The starting design was a 115-residue nanobody modelled against a plasmid pRiA4b Orf3-like domain-containing protein from Bacteroidales. Every structure and every change in binding described here came from computation, with nothing measured.

Target sequence: MIDVRLSIVNSNPEIFRIISVDENINLQVFHEIIQASFEWSNVHSHFYRLSQTAVKNEEELTLGMAINTQNPIIYIYDLADFWTIEITLVNPKSEPYSKKPVCLTGQGKSPPEDAGGIINYSEVLELLSKHRLGNRQYPLIADWLGEDYNPNEFSCEQINQSFKNLVL

Starting nanobody: EVQLVESGGGLVQTGDSLRLSCAASGSNVNRKIMAWFRQAPGKQRELVARVRSSGATYYADFAKVRFTISRDTAKQTVYLQMSSLRPEDTAVYYCAVLLPFEAYWGQGTQVTVSS

Modelled complex:
């Protein structure tokens, strides 16, 4: 097992997960774990970059081969919205062994995957904040996101529940 | 450009059930939130329920127990199953496609619940 950090690039406050994962899985399996780590539905295309090079065959490259401390793995989900995840090694030796990943810690609510990417999501959150302070220029923002939406809400239990549904 | 066509409204009695349908046309509708709103005479239009592209749902408090939203992505259609209808549910029901900064609206379908 290794511990990896999954961070949404340009998120502020940072939206991240630290998960324990089997380093011997291939990048196709790891893609499914990334989707589950952010509670996304895997309905769009994705790809990885290692340094400057796009990964051509995800089934031929293990997470352990791809991960290193100098150069993060870059994962991009949805070619219209460009949800970009930076993946870095946190702990090269993590125990005990588990076939399924385990969420160790994190920060931030999983953004809705239909938010249009992290920049649009940040604008949505600003609109919600202004709405709660009485600026009702776009009243549908509370309906779109949810009246009680809390962008800072996080639980490893919710992430671990999404991992239970994985078929590895 | 998105076009929305509602159907299934009508006159029913207290305690009846009714299913509303909304067919959407346009590109990328399946990536967007679909929703039902209602507007009773003299009142503001209010959210009834929404469903995200992921299938995740949200309901207004008055709808949580009695109403169910669902979507069929193959048909680009959203449904509202209403049960145990009451006279206070009398309204024009609007289908919507919601984006973060704008919305597209159907023309509405009348639901009238008599005593």
């Amino acid at each position: 097992m290794i511990d990896v950090r999954l961070s949404i690039v340009n998120s502020n406050p940072e939206i991240f997960r630290i998960i324990s994962v089997d380093e011997n899985i291939n990048l196709q399996v790891f893609h499914e774990i990334i989707q589950a780590s952010f509670e996304w539905s895997n309905v769009h295309s994705h790809f990885y970059r290692l340094s400057q090079t796009a990964v051509k065959n995800e089934e031929e490259l293990t997470l352990g081969m791809a991960i290193n401390t100098q150069n993060p793995i870059i994962y991009i989900y949805d070619l219209a919205d460009f949800w970009t995840i930076e993946i870095t090694l946190v702990n090269p030796k993590s125990e005990p062994y588990s076939k399924k990943p385990v969420c160790l810690t994190g920060q931030g609510k999983s953004p809705p995957e239909d938010a249009g990417g992290i920049i649009n999501y940040s604008e949505v959150l600003e609109l919600l904040s202004k709405h709660r302070l009485g600026n009702r220029q776009y009243p549908l923002i509370a309906d779109w996101l949810g009246e009680d939406y809390n962008p800072n809400e996080f639980s490893c239990e919710q992430i671990n529940q999404s991992f239970k549904n994985l078929v590895l | 450009e998105v076009q929305l066509v509602e159907s299934g409204g009508g006159l029913v009695q207290t305690g009846d059930s009714l299913r509303l349908s909304c067919a959407a046309s346009g590109s990328n509708v399946n990536r967007k939130i679909m929703a039902w709103f209602r507007q009773a005479p003299g009142k503001q239009r209010e959210l009834v329920a929404r469903v995200r592209s992921s299938g995740a749902t949200y309901y207004a408090d008055f709808a949580k127990v009695r109403f169910t939203i669902s979507r069929d992505t193959a048909k680009q259609t959203v449904y509202l199953q209403m049960s145990s209808l009451r006279p206070e549910d009398t309204a024009v029901y609007y289908c919507a496609v919601l984006l973060p900064f704008e919305a597209y609206w159907g023309q509405g379908t009348q639901v009238t619940v008599s005593s």

Residues are numbered sequentially along each chain, without an antibody numbering scheme. The nanobody sat over a helical stretch of the target running from L140 to L145. Binder I33, L98 and P100 lay against target W144, while framework residues F37, L47 and W105 covered L140 and D143 between them. From CDR3, F101 reached target E123, V124 and L127. The polar contacts came largely from the other loops: R31 in CDR1 engaged target H44 and D78, and in CDR2, R52 and S53 engaged D114 while R50 bonded to the helix backbone.

## Variant 1: A56S

The A56S variant brought no predicted gain or loss in binding. Neither alanine nor serine at this CDR2 position kept a steady contact with the target, so the added hydroxyl had no evident partner there. The starting design remained the best design so far.

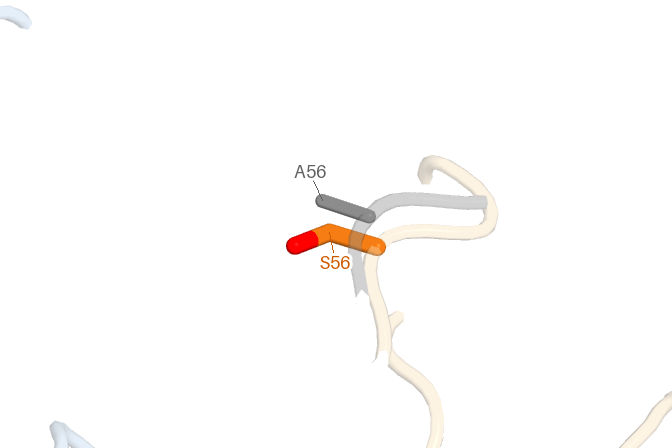
A56S, with no target residue near enough to draw; in the close-ups, the old side chain is gray, the new one orange and target residues blue. In every panel, a dashed line is a polar contact in that particular model; the text goes by what most predictions agree on, which may be fewer bonds.

## Variant 2: I33P

I33P made the nanobody a tighter predicted binder. Isoleucine in CDR1 had rested against target W144, and proline kept that contact while also meeting D114. Binder R52 now lay against both residues, and S53 against D114. The compact ring may have let CDR1 and CDR2 settle closer to the target. This variant became the best design so far.

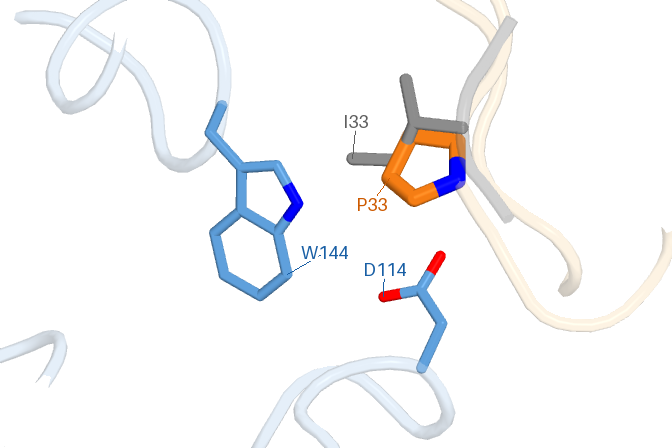
I33P beside target D114 and W144.

## Variant 3: L98N

With L98N added, predicted affinity fell sharply. Leucine in CDR3 had pressed against target W144, whereas the asparagine variant could not be placed reliably on the target. Asparagine is similar in size but polar, and an amide was probably a poor substitute for hydrocarbon beside the indole ring. Leucine was kept.

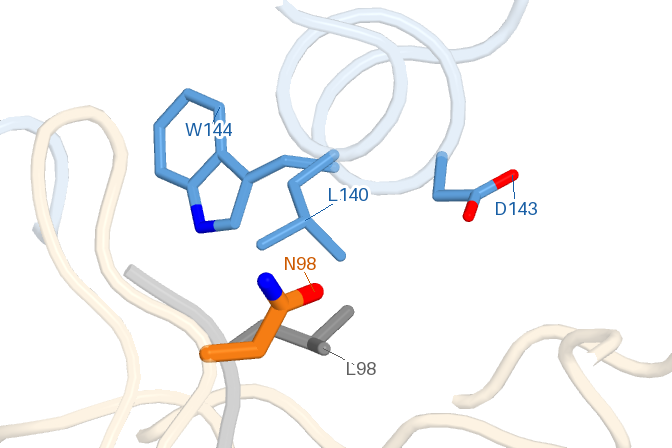
L98N with target L140, D143 and W144.

## Variant 4: R52Y

Carrying R52Y, the nanobody was expected to bind far more weakly. The CDR2 arginine had lain along target P112, D114 and W144, forming a salt bridge with D114 and a hydrogen bond to the W144 backbone. No dependable complex emerged with tyrosine, which lacks both the charge and the flexible reach that those contacts seemed to need. The replacement was dropped.

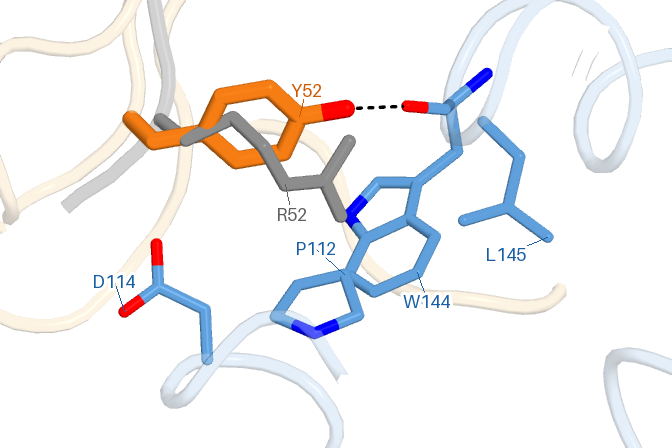
R52Y among target P112, D114, W144 and L145.

## Variant 5: F101P

Binding after F101P was greatly reduced in the prediction. In the best design so far, this CDR3 phenylalanine lay against target L127 and Y138. Proline removed the aromatic ring and constrained the backbone next to binder P100, and either effect could explain why the variant found no convincing binding position. Phenylalanine stayed.

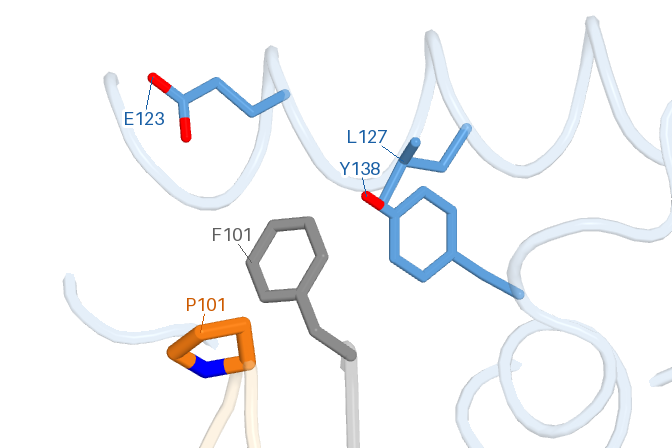
F101P, laid onto the earlier design's pose, with target E123, L127 and Y138.

## Variant 6: R31K

The R31K variant was predicted to bind worse and was dropped. Arginine in CDR1 had hydrogen-bonded to target H44 and formed salt bridges with D78 and D81, but lysine only rested against H44. Binder Y58 gained contacts with target G146 and E147, while R50 and S53 lost some of theirs. Positive charge alone appeared insufficient without arginine's longer reach and broad guanidinium group.

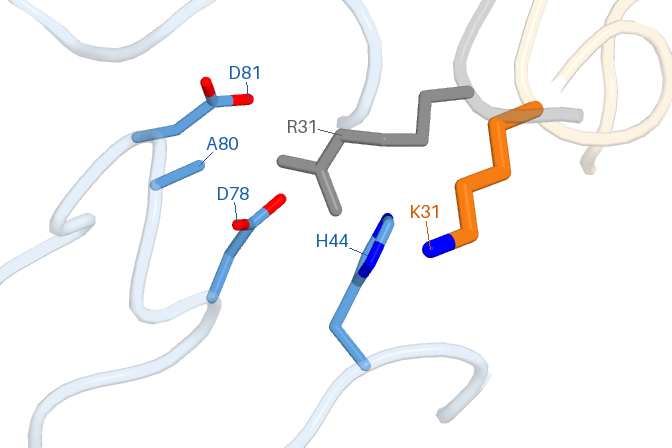
R31K near target H44, D78, A80 and D81.

## Variant 7: R31S

R31S made the nanobody a looser predicted binder than the best design so far. Serine merely grazed target H44 and D114 and was presumably too short to reach D78 or D81. Binder R52 and S53 also lost their packing against D114, although F101 picked up target I141. The replacement was not kept.

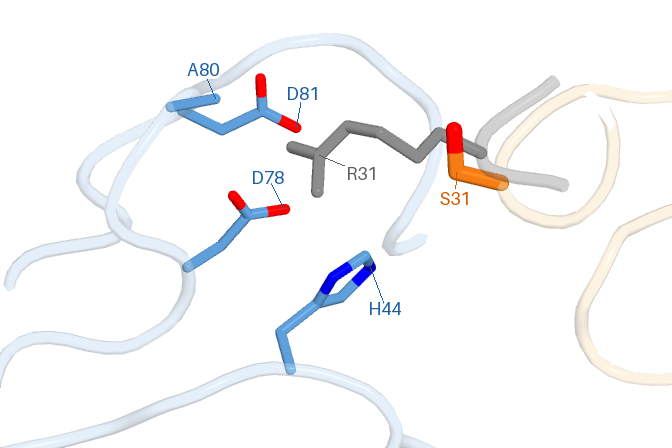
R31S near target H44, D78, A80 and D81.

## Variant 8: L98F

When phenylalanine replaced L98, computed affinity dropped steeply, and the variant was discarded. Leucine's contact with target W144 gave way to a complex too uncertain to interpret. Since phenylalanine is also hydrophobic, this result and L98N together suggested that the site needed leucine's size and shape as well as its nonpolar character.

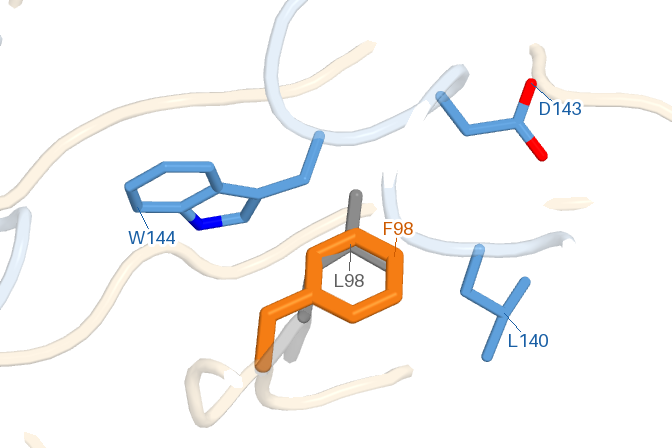
L98F with target L140, D143 and W144.

## Variant 9: R31D

With R31D, the nanobody was expected to lose affinity. Aspartate still touched target H44, but the hydrogen bond and salt bridges were gone, and binder R52 and S53 lost contacts with D114. A negative charge suits the neighborhood of target D78 and D81 poorly. However, lysine and serine had also lowered predicted binding, so the loss of arginine was the likelier common cause. R31 was retained.

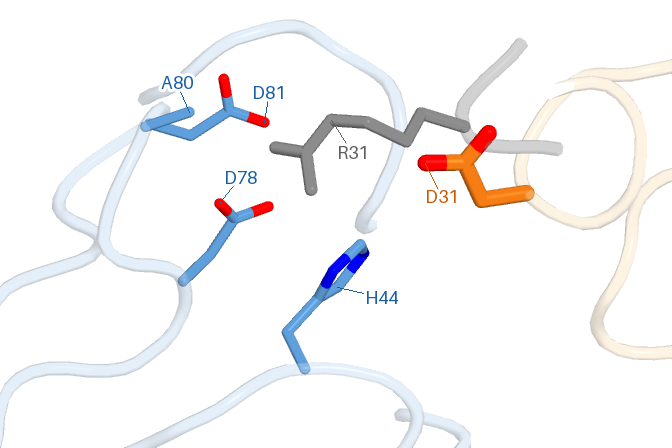
R31D near target H44, D78, A80 and D81.

## Variant 10: R52K

Predicted binding after R52K was much weaker, and no trustworthy placement was found. Lysine preserved the charge that had paired with target D114, yet fared badly, as tyrosine had. The position probably depended on arginine's ability to donate hydrogen bonds in several directions while lying against target P112 and W144. Arginine stayed.

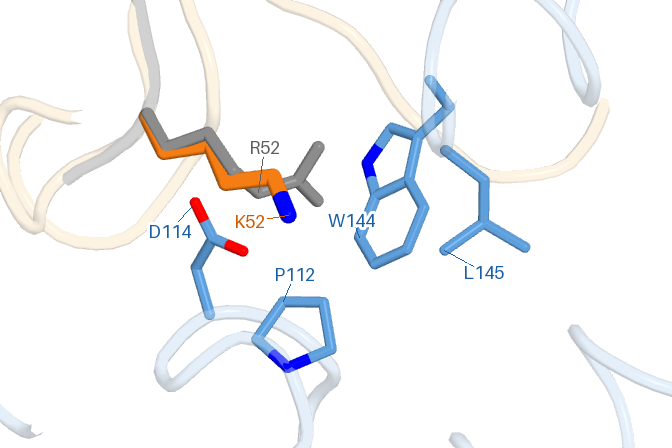
R52K, laid onto the earlier design's pose, with target P112, D114, W144 and L145.

## Variant 11: P100W

The P100W variant bound worse in the model and was set aside. Tryptophan kept the CDR3 proline's contacts with target V124 and W144 and added A115 and L145. Elsewhere, binder R52 lost its salt bridge to D114, P33 lost contact with D114, and F37 with L140. The large ring may have shifted the nanobody, enlarging one contact at the expense of others.

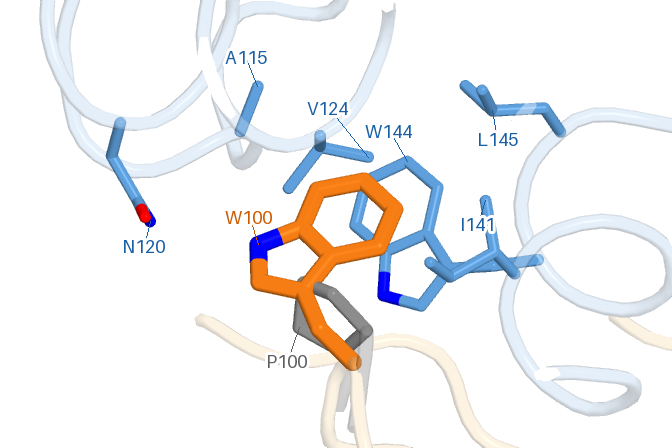
P100W among target A115, N120, V124, I141, W144 and L145.

## Variant 12: A103L

A103L made the nanobody a far looser predicted binder. The CDR3 alanine had only brushed target L140, and the leucine variant gave no reliable complex. So light a contact did not explain the loss, although the larger side chain may have crowded the interface or altered the loop. Alanine was kept.

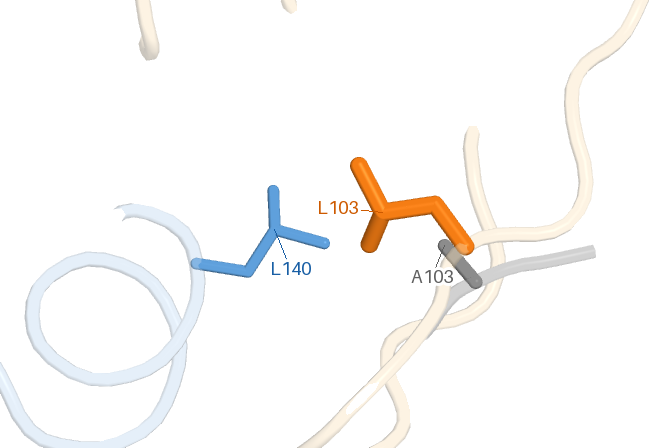
A103L beside target L140.

## Variant 13: L99G

When L99G was introduced, predicted affinity rose. Leucine at this CDR3 position had only skimmed target W144, and glycine was similarly marginal against L140 and W144. The contacts offered little explanation, but glycine may have freed the backbone between binder L98 and P100. The variant, carrying both P33 and G99, became the best design so far.

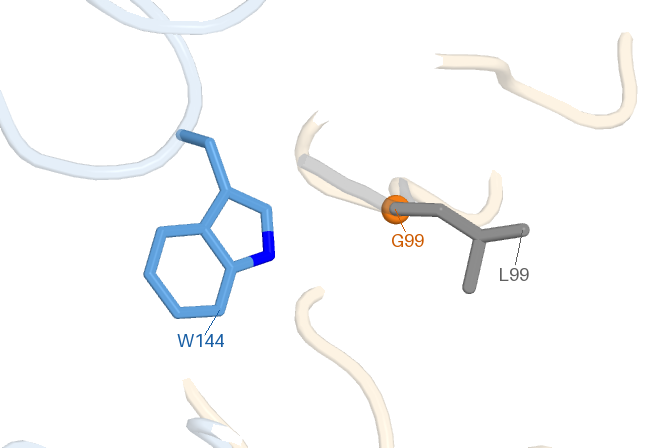
L99G beside target W144.

## Variant 14: P33T

Carrying P33T, the nanobody was expected to bind far more tightly. Proline had simply rested against target D114 and W144. Threonine kept the packing on W144, hydrogen-bonded to both residues, and bonded to D114 through its backbone as well. It offers a hydroxyl and a backbone NH, which proline lacks, and these probably suited a site where a carboxylate lay near an indole.

The neighboring contacts also changed. Binder R31 gave up its salt bridge with target D78 and engaged V43, S53 bonded to S41, and R50 and R52 lost some packing. The variant with T33 and G99 became the best design so far.

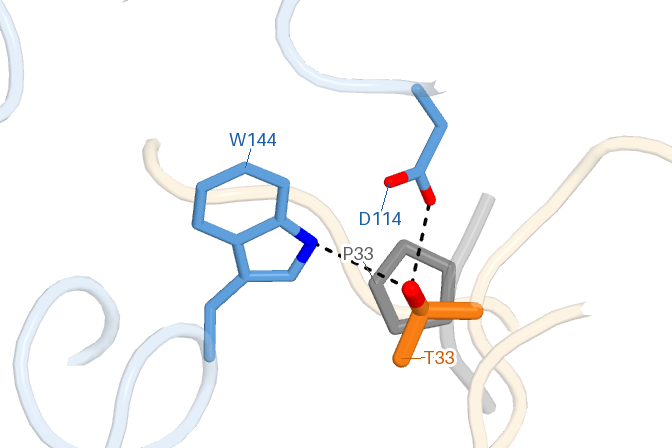
P33T beside target D114 and W144.

## Variant 15: F101I

Binding after F101I was much reduced in the prediction. Phenylalanine had by now spanned target V124, L127, Y138 and I141, whereas isoleucine reached only Y138. Binder R52 regained a salt bridge with D114, but the contacts of R31 with V43 and S53 with S41 disappeared. Taken with F101P, this suggested that the hydrophobic patch needed a broad ring to cover it. F101 was retained.

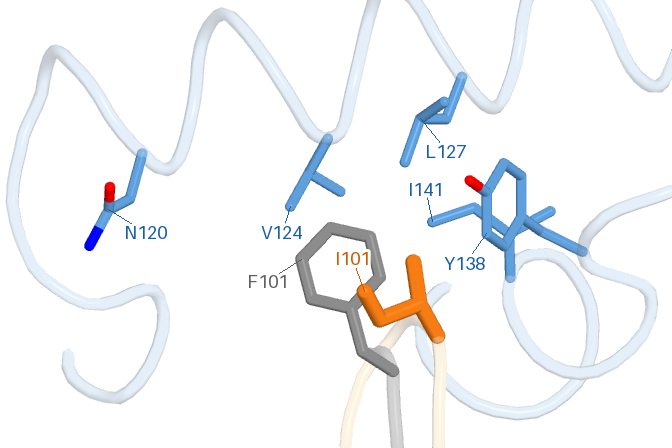
F101I among target N120, V124, L127, Y138 and I141.

## Variant 16: K32L

The K32L variant was predicted to bind far worse and was dropped. Both side chains at this CDR1 position made only a glancing contact with target D114. The clearer changes were on either side, where binder T33 lost its backbone bond to D114 and R31 left V43 for D78. Lysine may have helped shape the loop, or its charge may have complemented the acidic surface.

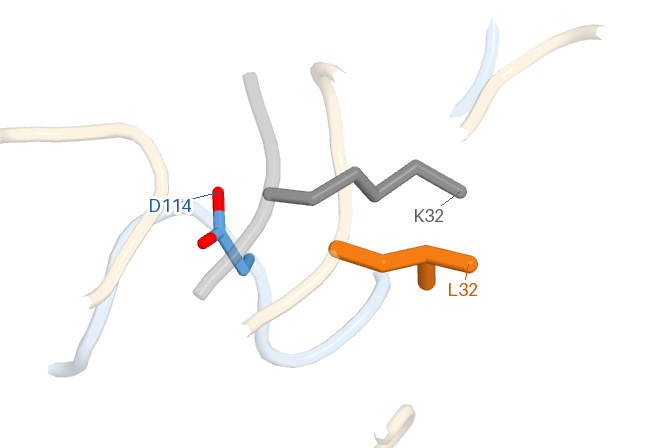
K32L beside target D114.

## Variant 17: P100V

P100V made the nanobody a much looser predicted binder, and proline was kept. Proline had lain against target V124 and W144, with a backbone-to-backbone hydrogen bond to I141. Valine touched A115 and V124 but lost W144 and that bond. Binder R31 moved from V43 to bond with H44, D78 and D81, and S53 lost S41. As tryptophan had also lowered predicted binding, proline's rigid shape probably helped to seat CDR3.

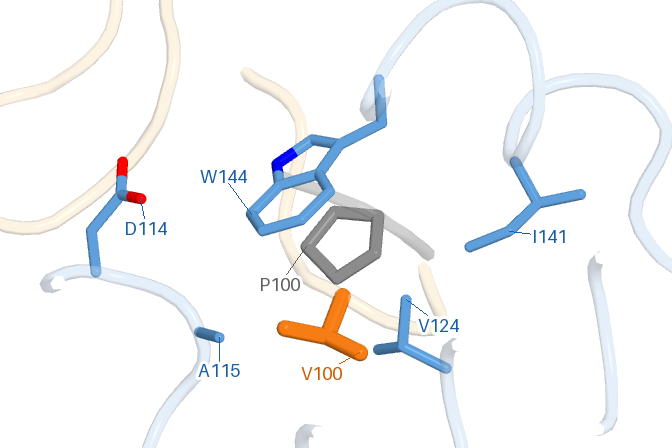
P100V among target D114, A115, V124, I141 and W144.

## The final design

The best design overall was the one from variant 14. It differed from the start by I33T, reached by way of proline, and L99G. It was predicted to bind far better than the starting nanobody, and its interface was modelled with confidence.

Final sequence: EVQLVESGGGLVQTGDSLRLSCAASGSNVNRKTMAWFRQAPGKQRELVARVRSSGATYYADFAKVRFTISRDTAKQTVYLQMSSLRPEDTAVYYCAVLGPFEAYWGQGTQVTVSS

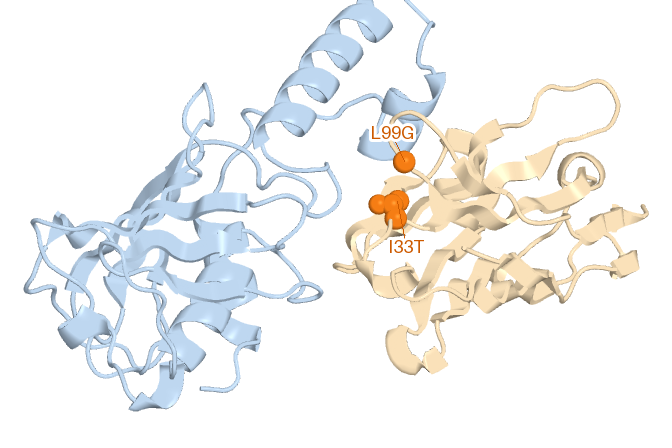
The whole final complex, with the target pale blue, the binder pale orange and the side chains that differ from the start shown as orange spheres.

## What this target wants from a binder

The predictions favored a closely fitted nonpolar surface around target W144 and its neighbors. Leucine at binder position 98 covered L140, D143 and W144, proline at 100 sat against V124 and W144, and phenylalanine at 101 spanned V124, L127, Y138 and I141. Glycine was preferred to leucine at 99.

Beside this core, the predictions favored well-placed hydrogen-bond donors: threonine at 33 for target D114 and W144, arginine at 52 for the W144 backbone, and arginine at 31 near V43 and H44. Binder F37, L47, R50, S53 and Y58 completed the interface, though none was varied.

The replacements to avoid, by these predictions, were lysine in place of either arginine, serine or aspartate at 31, tyrosine at 52, a polar or bulkier residue at 98, and the loss of the rings at 100 and 101. Leucine was also disfavored at 32 and 103, even though the lysine and alanine there had made little direct contact with the target.